# Designing an antibody against YcgZ

YcgZ is a small two-component-system connector protein, here from Erwiniaceae. The site in question is mostly helical, with exposed hydrophobic side chains and two acidic residues on either side of a short loop.

Target sequence: MRNNTAGNPEAVNSSVTRLIMTSTPTQQETLGEIVVEILSAGKTLNRKSLCMSLLARADRASSAEVEQHYQKLIGLLLR

Starting antibody Fv: VH: EVQLVQSGAEVKKPGSSVKVSCKASGYTFTDYYMHWVRQAPGQGLEWIGYIRPSDGRTKYAQKFQGRVTLTSDKSTSTAYMELSSLRSEDTAVYYCARQLTLRHGMDVWGQGTTVTVSS VL: DIQMTQSPSSLSASVGDRVTITCRASEHILFLLSWYQQKPGKVPKLLIYNADNLHEGVPSRFSGSGSGTDFTLTISSLQPEDVATYYCQHKFLFDITFGQGTRLEIK

In silico complex, binder last:
């Protein structure tokens, strides 16, 4: 009957949590967060401040996939 | 005092591999990226790649993809560069250099390791 | 790939001269450029990062400027100990590349 784990809510939540945790935020979500951070800190919003924030996040990235997400956003600042 | 001390000179035959070590001291090894850069005789600096010792993440220059492997050992604060399928044009001085964050430069360099590839 | 081209390839100048070395990126790299000094027989040394940030311990006669594609290293008053090869280096996206170097001598 119990093939994978104890049939309890914790096992089900673990599966859902793993699916949610594998999602990379959209470019819009990340840029929106960064813009709010910069403006809330009273800092000037420009390509430099955006780039510095994205680099700081890349330094702290938990995976290569998340790091690449930030690097692609830095690429948009070149346009 | 912050130091990067590299292993000694190597003489290798074409087709073989070399593994160079870089022992860090005087700072928290896992706080810094470790880069590898080489310089052929009379030539400029050429970036090979980096490793992030905190999690082992690496990035390699396209030219070296498939031939280079960067590793590190947190317990000994030592970074390693292994280059395979050596050719005579791989003859160079190989440097390790640390970098605090992606927003910083390579601020401390090792003394260099001469690798000579000859038949 | 982003290429970095330094100018001039070499130069000679007198003690006290203002020296300017340029670095041109083949694509826009924002401010993500560093300058290194390598004296004869020595290892490279960081001078400037992020285009214009002077590294700790570097003499104030060194300065950097530029953004986008055109960057400049300036030595306001050349000293004898400044004999070296100077390298620019970009750090952007998936690539890190050094310029070919500029050899500076005292005449």
């Amino acid at each position: 009957m119990r093939n994978n784990t104890a049939g309890n809510p914790e096992a089900v939540n673990s599966s859902v949590t793993r699916l949610i945790m594998t999602s990379t935020p959209t470019q819009q979500e990340t840029l929106g967060e960064i813009v709010v951070e910069i403006l809330s800190a009273g800092k000037t919003l420009n390509r430099k401040s955006l780039c510095m924030s994205l680099l700081a996040r890349a330094d702290r990235a938990s995976s290569a996939e998340v790091e690449q997400h930030y690097q692609k956003l830095i690429g948009l600042l070149l346009r | 005092e912050v130091q990067l001390v590299q292993s000694g000179a190597e003489v290798k035959k074409p087709g073989s591999s070399v593994k160079v070590s870089c022992k860090a001291s005087g700072y928290t090894f896992t706080d810094y990226y470790m880069h590898w850069v080489r310089q052929a005789p009379g030539q400029g600096l050429e970036w090979i790649g980096y490793i992030r010792p905190s999690d082992g993440r690496t990035k390699y220059a396209q030219k070296f993809q498939g031939r280079v492997t960067l590793t590190s050992d947190k317990s000994t604060s030592t970074a390693y560069m292994e280059l395979s399928s050596l050719r005579s044009e791989d003859t160079a001085v190989y440097y390790c250099a640390r970098q605090l964050t992606l927003r910083h430069g390579m601020d401390v360099w090792g003394q260099g390791t001469t690798v000579t590839v000859s038949s | 790939d982003i290429q970095m081209t330094q100018s001039p390839s070499s130069l000679s100048a007198s003690v006290g001269d203002r020296v300017t070395i340029t670095c041109r990126a083949s694509e826009h790299i924002l401010f993500l450029l560093s300058w290194y000094q390598q004296k004869p027989g020595k290892v490279p040394k960081l001078l400037i990062y992020n285009a214009d940030n002077l590294h700790e311990g570097v003499p104030s006669r060194f300065s950097g400027s530029g953004s986008g594609t055109d960057f400049t290293l300036t030595i306001s008053s050349l000293q004898p100990e400044d004999v070296a090869t100077y390298y620019c280096q970009h750090k952007f996206l998936f690539d890190i590349t050094f310029g070919q170097g500029t050899r500076l001598e005292i005449k």

The structures and binding effects described here are model predictions, and experiments might show something different. H: and L: mark the antibody's heavy and light chains, target residues have no prefix, and numbering is sequential along each chain. Each variant is compared with its parent, the best design so far.

## Alanine in place of L:Phe92

This CDR-L3 replacement is expected to help binding. The phenylalanine lies against Ile74, Gly75 and Leu78, whereas alanine only grazes Leu78. Neighboring L:Leu93 now reaches Leu78, so removing the ring may let the loop settle better against the helix. The variant becomes the parent.

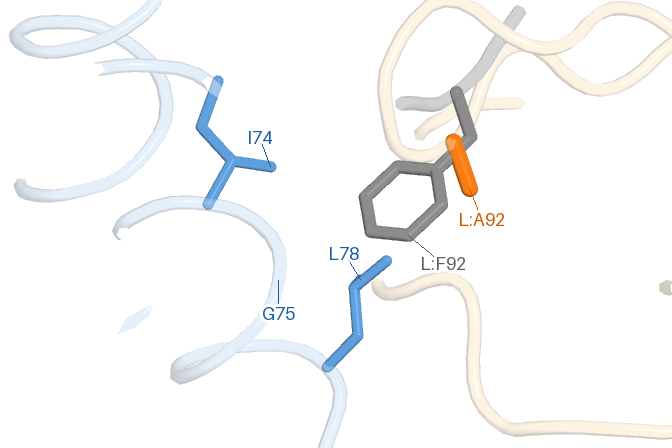
Alanine (orange) in place of L:Phe92 (gray), with target residues Ile74, Gly75 and Leu78 in blue. Here and below, any dashes link polar atoms that lie close in one sampled model; the text follows the consensus of the predictions, so the two can differ.

## Isoleucine in place of H:Tyr33, proline in place of L:Leu32, methionine in place of L:Phe94

Together, these are expected to hurt badly. In the parent, H:Tyr33 of CDR-H1 hydrogen-bonds to Asp59, L:Leu32 of CDR-L1 touches Cys51, and L:Phe94 of CDR-L3 meets Ala58 and Gln71. The variant cannot be placed reliably on the target, leaving the cause open.

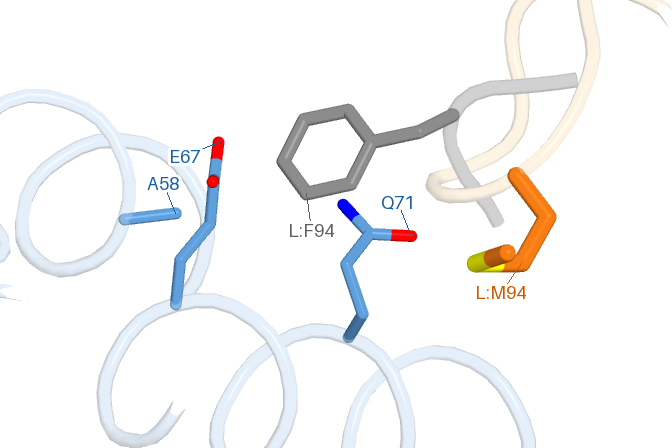
Methionine in place of L:Phe94, overlaid on the parent's pose near Ala58, Glu67 and Gln71.

## Tryptophan in place of H:Arg57, tyrosine in place of L:Phe31

The pair is expected to hurt greatly. H:Arg57 in CDR-H2 hydrogen-bonds to the backbone of Ala61 and Ser62 and forms a salt bridge with Glu67, while L:Phe31 in CDR-L1 covers Lys48, Cys51 and Met52. Losing the charge may matter, but no dependable structure emerges to support that.

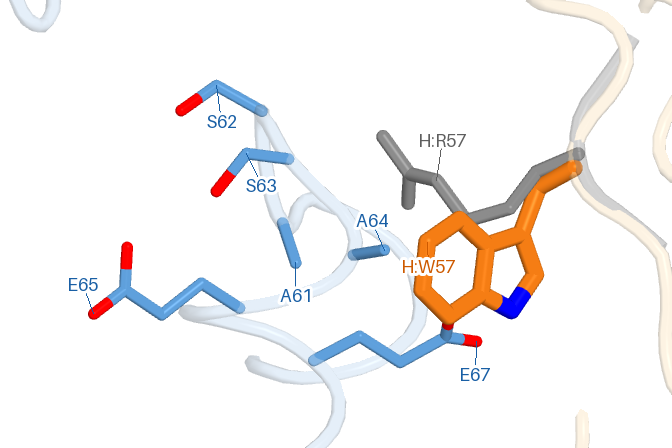
Tryptophan in place of H:Arg57, overlaid on the parent's pose near Ala61, Ser62 and Glu67.

## Alanine in place of H:Arg103

This CDR-H3 replacement is expected to make little difference. Alanine still touches Met52 but gives up Leu55, Ala56 and a salt bridge with Asp59, suggesting that those contacts add little overall. The parent keeps its arginine.

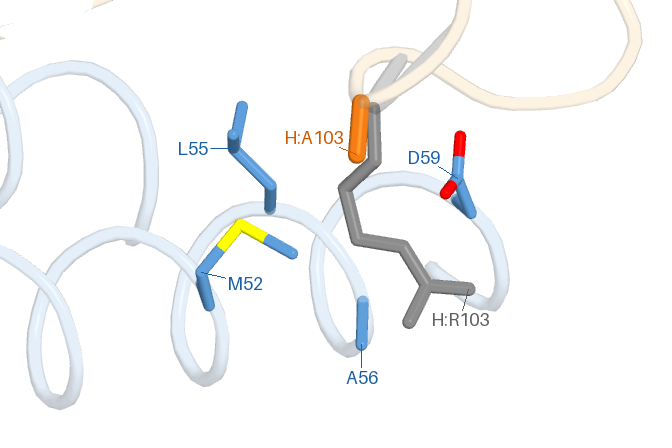
Alanine in place of H:Arg103, with Met52, Leu55, Ala56 and Asp59.

## Phenylalanine in place of H:Arg52

A ring at this CDR-H2 position is expected to hurt severely. Arginine hydrogen-bonds to the backbone of Asp59 and Ala61, but phenylalanine has no side-chain donor and merely brushes Asp59. H:Arg57 also loses its bond to Ala61. Despite some new packing elsewhere, the antibody appears to need a donor here.

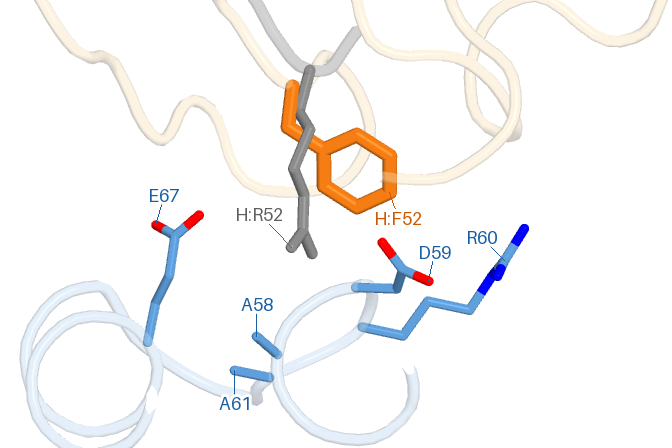
Phenylalanine in place of H:Arg52, with Ala58, Asp59, Arg60 and Ala61.

## Valine in place of H:Tyr33, isoleucine in place of H:Leu102, glutamine in place of L:Leu93

This combination is expected to hurt substantially. H:Leu102 in CDR-H3 normally nestles against Leu55, Ala58 and Asp59, and L:Leu93 against Ile74, Gly75 and Leu78. Glutamine may suit that nonpolar patch poorly, and valine lacks tyrosine's hydroxyl for Asp59, but the variant's own contacts are uncertain.

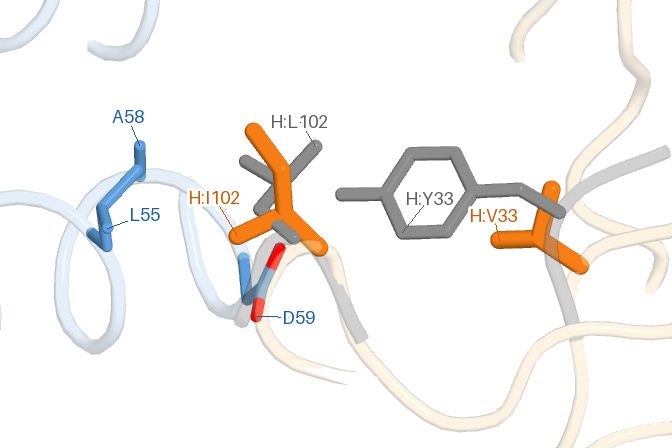
Isoleucine in place of H:Leu102 and valine in place of H:Tyr33, with Leu55, Ala58 and Asp59.

## Lysine in place of H:Thr101

This CDR-H3 replacement is expected to hurt. Both side chains rest against Asp59, and lysine gains no salt bridge despite its charge. The contacts do not explain the decline.

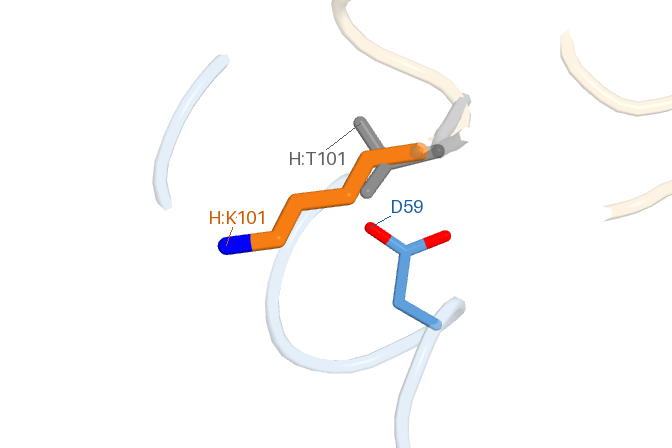
Lysine in place of H:Thr101, beside Asp59.

## Leucine in place of H:Tyr50, glutamate in place of H:Leu102, asparagine in place of L:Leu32

These are expected to hurt a great deal. They remove the CDR-H2 tyrosine's hydrogen bond to Glu67 and make two hydrophobic contact residues polar. Asp59 could also repel the glutamate, though without a trustworthy pose this remains conjecture.

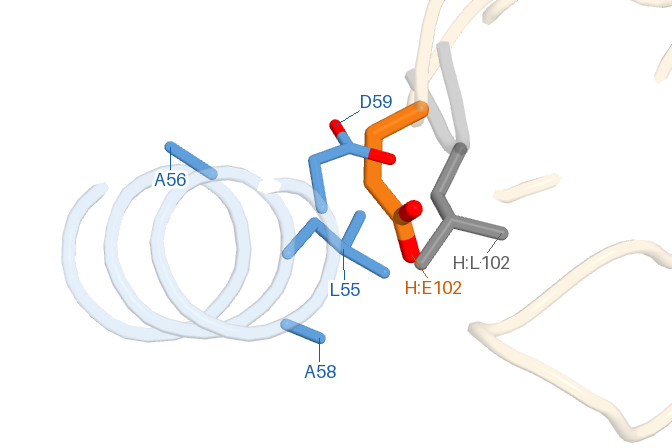
Glutamate in place of H:Leu102, overlaid on the parent's pose near Leu55, Ala58 and Asp59.

## Glutamine in place of H:Arg57, histidine in place of H:Leu102, arginine in place of L:Leu32

The trio is expected to hurt sharply. It removes arginine's salt bridge with Glu67, changes the side chain facing Leu55 and puts a charge where leucine meets Cys51. The modelled arrangement is too uncertain to say which matters.

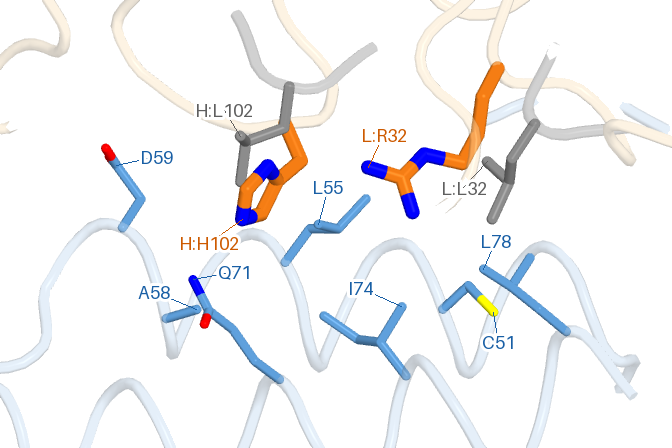
Histidine in place of H:Leu102 and arginine in place of L:Leu32, with Cys51, Leu55 and Asp59.

## Phenylalanine in place of H:Tyr33, glutamine in place of H:Arg57

These two are expected to hurt markedly. Phenylalanine lacks the hydroxyl that bonds to Asp59, and glutamine lacks the charge that pairs with Glu67. No convincing pose results, perhaps because both acids lose a partner at once.

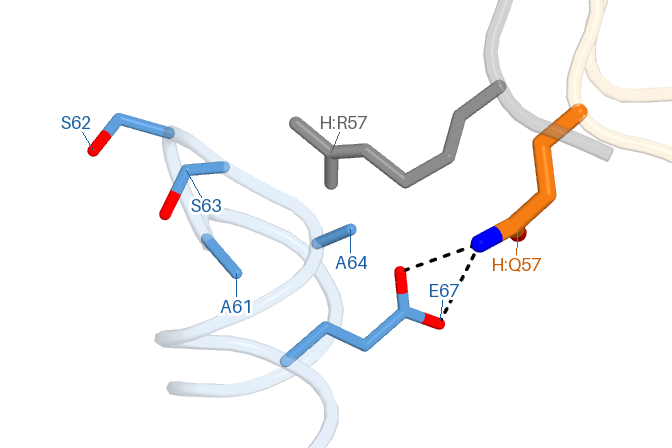
Glutamine in place of H:Arg57, with Ala61, Ser62 and Glu67.

## Valine in place of H:Arg52, leucine in place of H:Arg57

This pairing is expected to hurt heavily. The arginines hydrogen-bond to the target backbone at Asp59, Ala61 and Ser62, which neither hydrocarbon side chain can do. Nothing replaces those bonds or the Glu67 salt bridge, a plausible cause, although the variant's placement is unresolved.

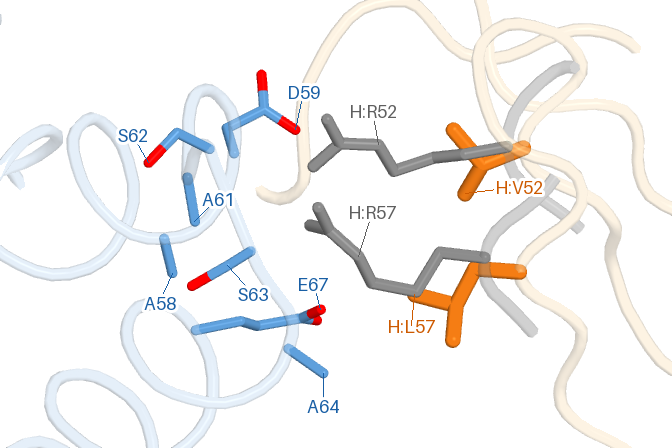
Valine in place of H:Arg52 and leucine in place of H:Arg57, with Asp59, Ala61, Ser62 and Glu67.

## Tryptophan in place of H:Tyr50, isoleucine in place of H:Leu102, tyrosine in place of L:His28

The set is expected to hurt. Isoleucine preserves leucine's contacts, and the CDR-L1 tyrosine leans on Leu78, which histidine only skims. Tryptophan, however, loses the Glu67 hydrogen bond and finds no lasting contact, while H:Arg57 leaves Ala64 and L:Leu93 leaves Leu78. These losses seem to outweigh the gains.

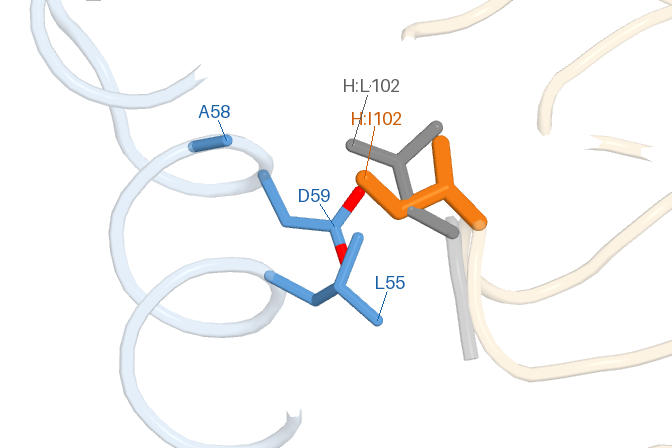
Isoleucine in place of H:Leu102, with Leu55, Ala58 and Asp59.

## Arginine in place of H:Ser54, leucine in place of H:Arg57, lysine in place of H:Leu102

Together, these are expected to help. H:Arg54 in CDR-H2 hydrogen-bonds to the Asp59 backbone, whereas serine has no stable contact. H:Leu57 stays against Ser63 and Ala64 but surrenders arginine's polar bonds. H:Lys102 keeps leucine's contacts and adds a salt bridge with Glu67.

Lysine's long hydrocarbon stem can pack while its tip pairs with an acid. Glu67 thus gets its positive partner from another loop, which may explain why H:Arg57 can now be spared. All three replacements carry forward.

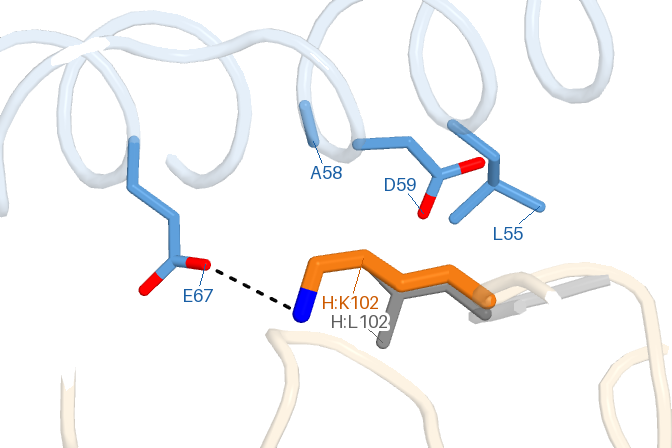
Lysine in place of H:Leu102, with Leu55, Ala58, Asp59 and Glu67.

## Lysine in place of H:Arg52, serine in place of H:Thr101

The pair is expected to help. Lysine retains the hydrogen bonds to the backbone of Asp59 and Ala61 and adds Ala58, so its compact charged tip may fit these carbonyls well. Serine makes only glancing contact with Asp59, H:Asp55 now meets Ser62, and H:Arg54 loses its bond to Asp59. Both replacements enter the parent, their separate contributions unknown.

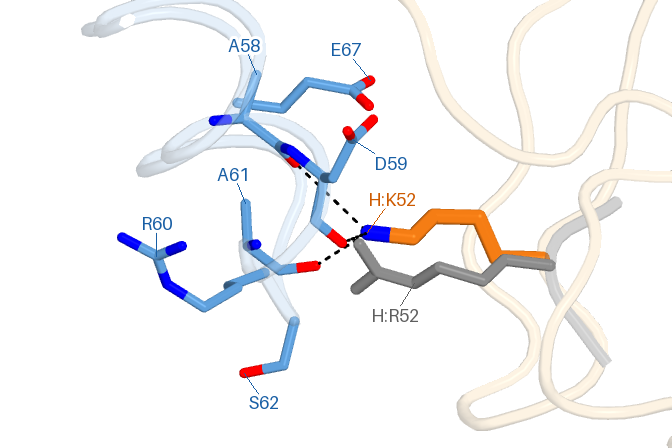
Lysine in place of H:Arg52, with Ala58, Asp59 and Ala61.

## Histidine in place of H:Leu57, asparagine in place of H:Lys102, leucine in place of L:Phe94

This combination is expected to hurt badly. Histidine hydrogen-bonds to Glu67 and asparagine to Asp59, but lysine's salt bridge disappears. L:Phe94 spans Ala58, Glu67, Tyr70, Gln71 and Ile74, while leucine reaches only Gln71. The new bonds apparently cannot repay the lost charge and packing.

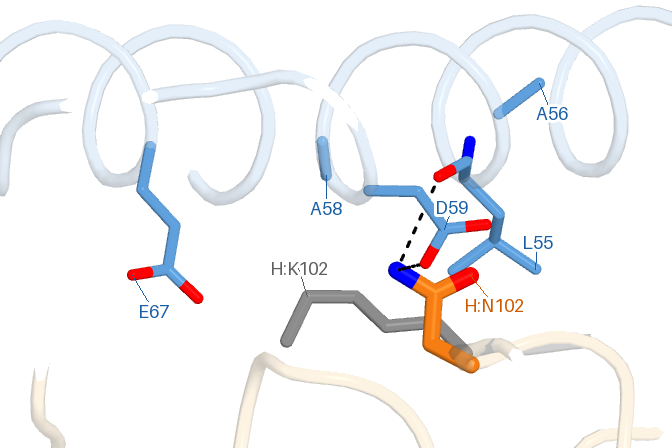
Asparagine in place of H:Lys102, with Leu55, Asp59 and Glu67.

## Valine in place of L:Leu30

This CDR-L1 replacement is expected to hurt. Leucine touches Arg47, Cys51 and Leu78, but valine keeps only Arg47, probably because it is too short to span the patch. The parent stands.

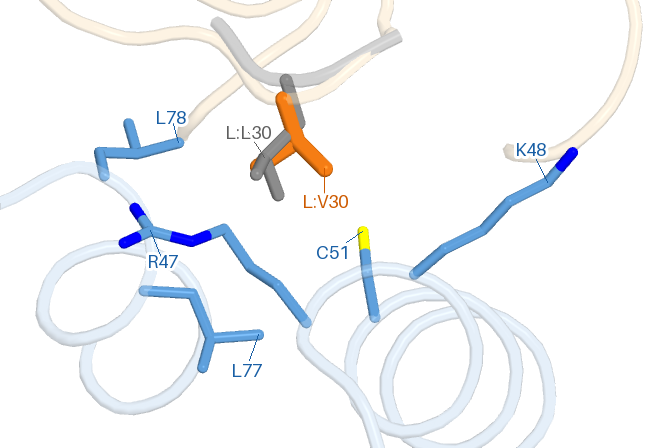
Valine in place of L:Leu30, with Arg47, Cys51 and Leu78.

## The resulting design

The best design carries L:Ala92, H:Lys52, H:Arg54, H:Leu57, H:Ser101 and H:Lys102. It is predicted to bind far better than the start, with moderate confidence in the modelled interface.

Final sequence: VH: EVQLVQSGAEVKKPGSSVKVSCKASGYTFTDYYMHWVRQAPGQGLEWIGYIKPRDGLTKYAQKFQGRVTLTSDKSTSTAYMELSSLRSEDTAVYYCARQLSKRHGMDVWGQGTTVTVSS VL: DIQMTQSPSSLSASVGDRVTITCRASEHILFLLSWYQQKPGKVPKLLIYNADNLHEGVPSRFSGSGSGTDFTLTISSLQPEDVATYYCQHKALFDITFGQGTRLEIK

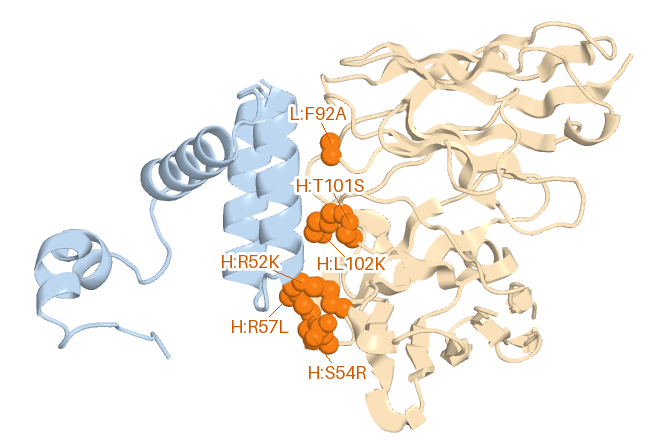
The final complex, with YcgZ pale blue, the antibody pale orange and the replaced side chains as orange spheres.

## What YcgZ wants from a binder

Around Asp59 and Glu67, the predictions favor well-placed donors and positive charges: H:Lys52 for the backbone carbonyls, H:Tyr33 and H:Tyr50 for the acids, and a salt bridge to Glu67 from H:Arg57 or H:Lys102. Charge alone seems insufficient, given lysine in place of H:Thr101, and H:Arg103 appears dispensable.

Along the helices, they favor hydrophobic side chains with enough reach: L:Leu30, L:Phe31 and L:Leu32 around Cys51, L:Leu93 at Leu78, and L:Phe94 by Tyr70 and Ile74, with a small residue such as L:Ala92 alongside. Many of these positions change only in combination, so their individual roles are inferred.

The predictions argue against a nonpolar replacement for H:Lys52, shortening L:Leu30, or leaving Glu67 without a positive partner.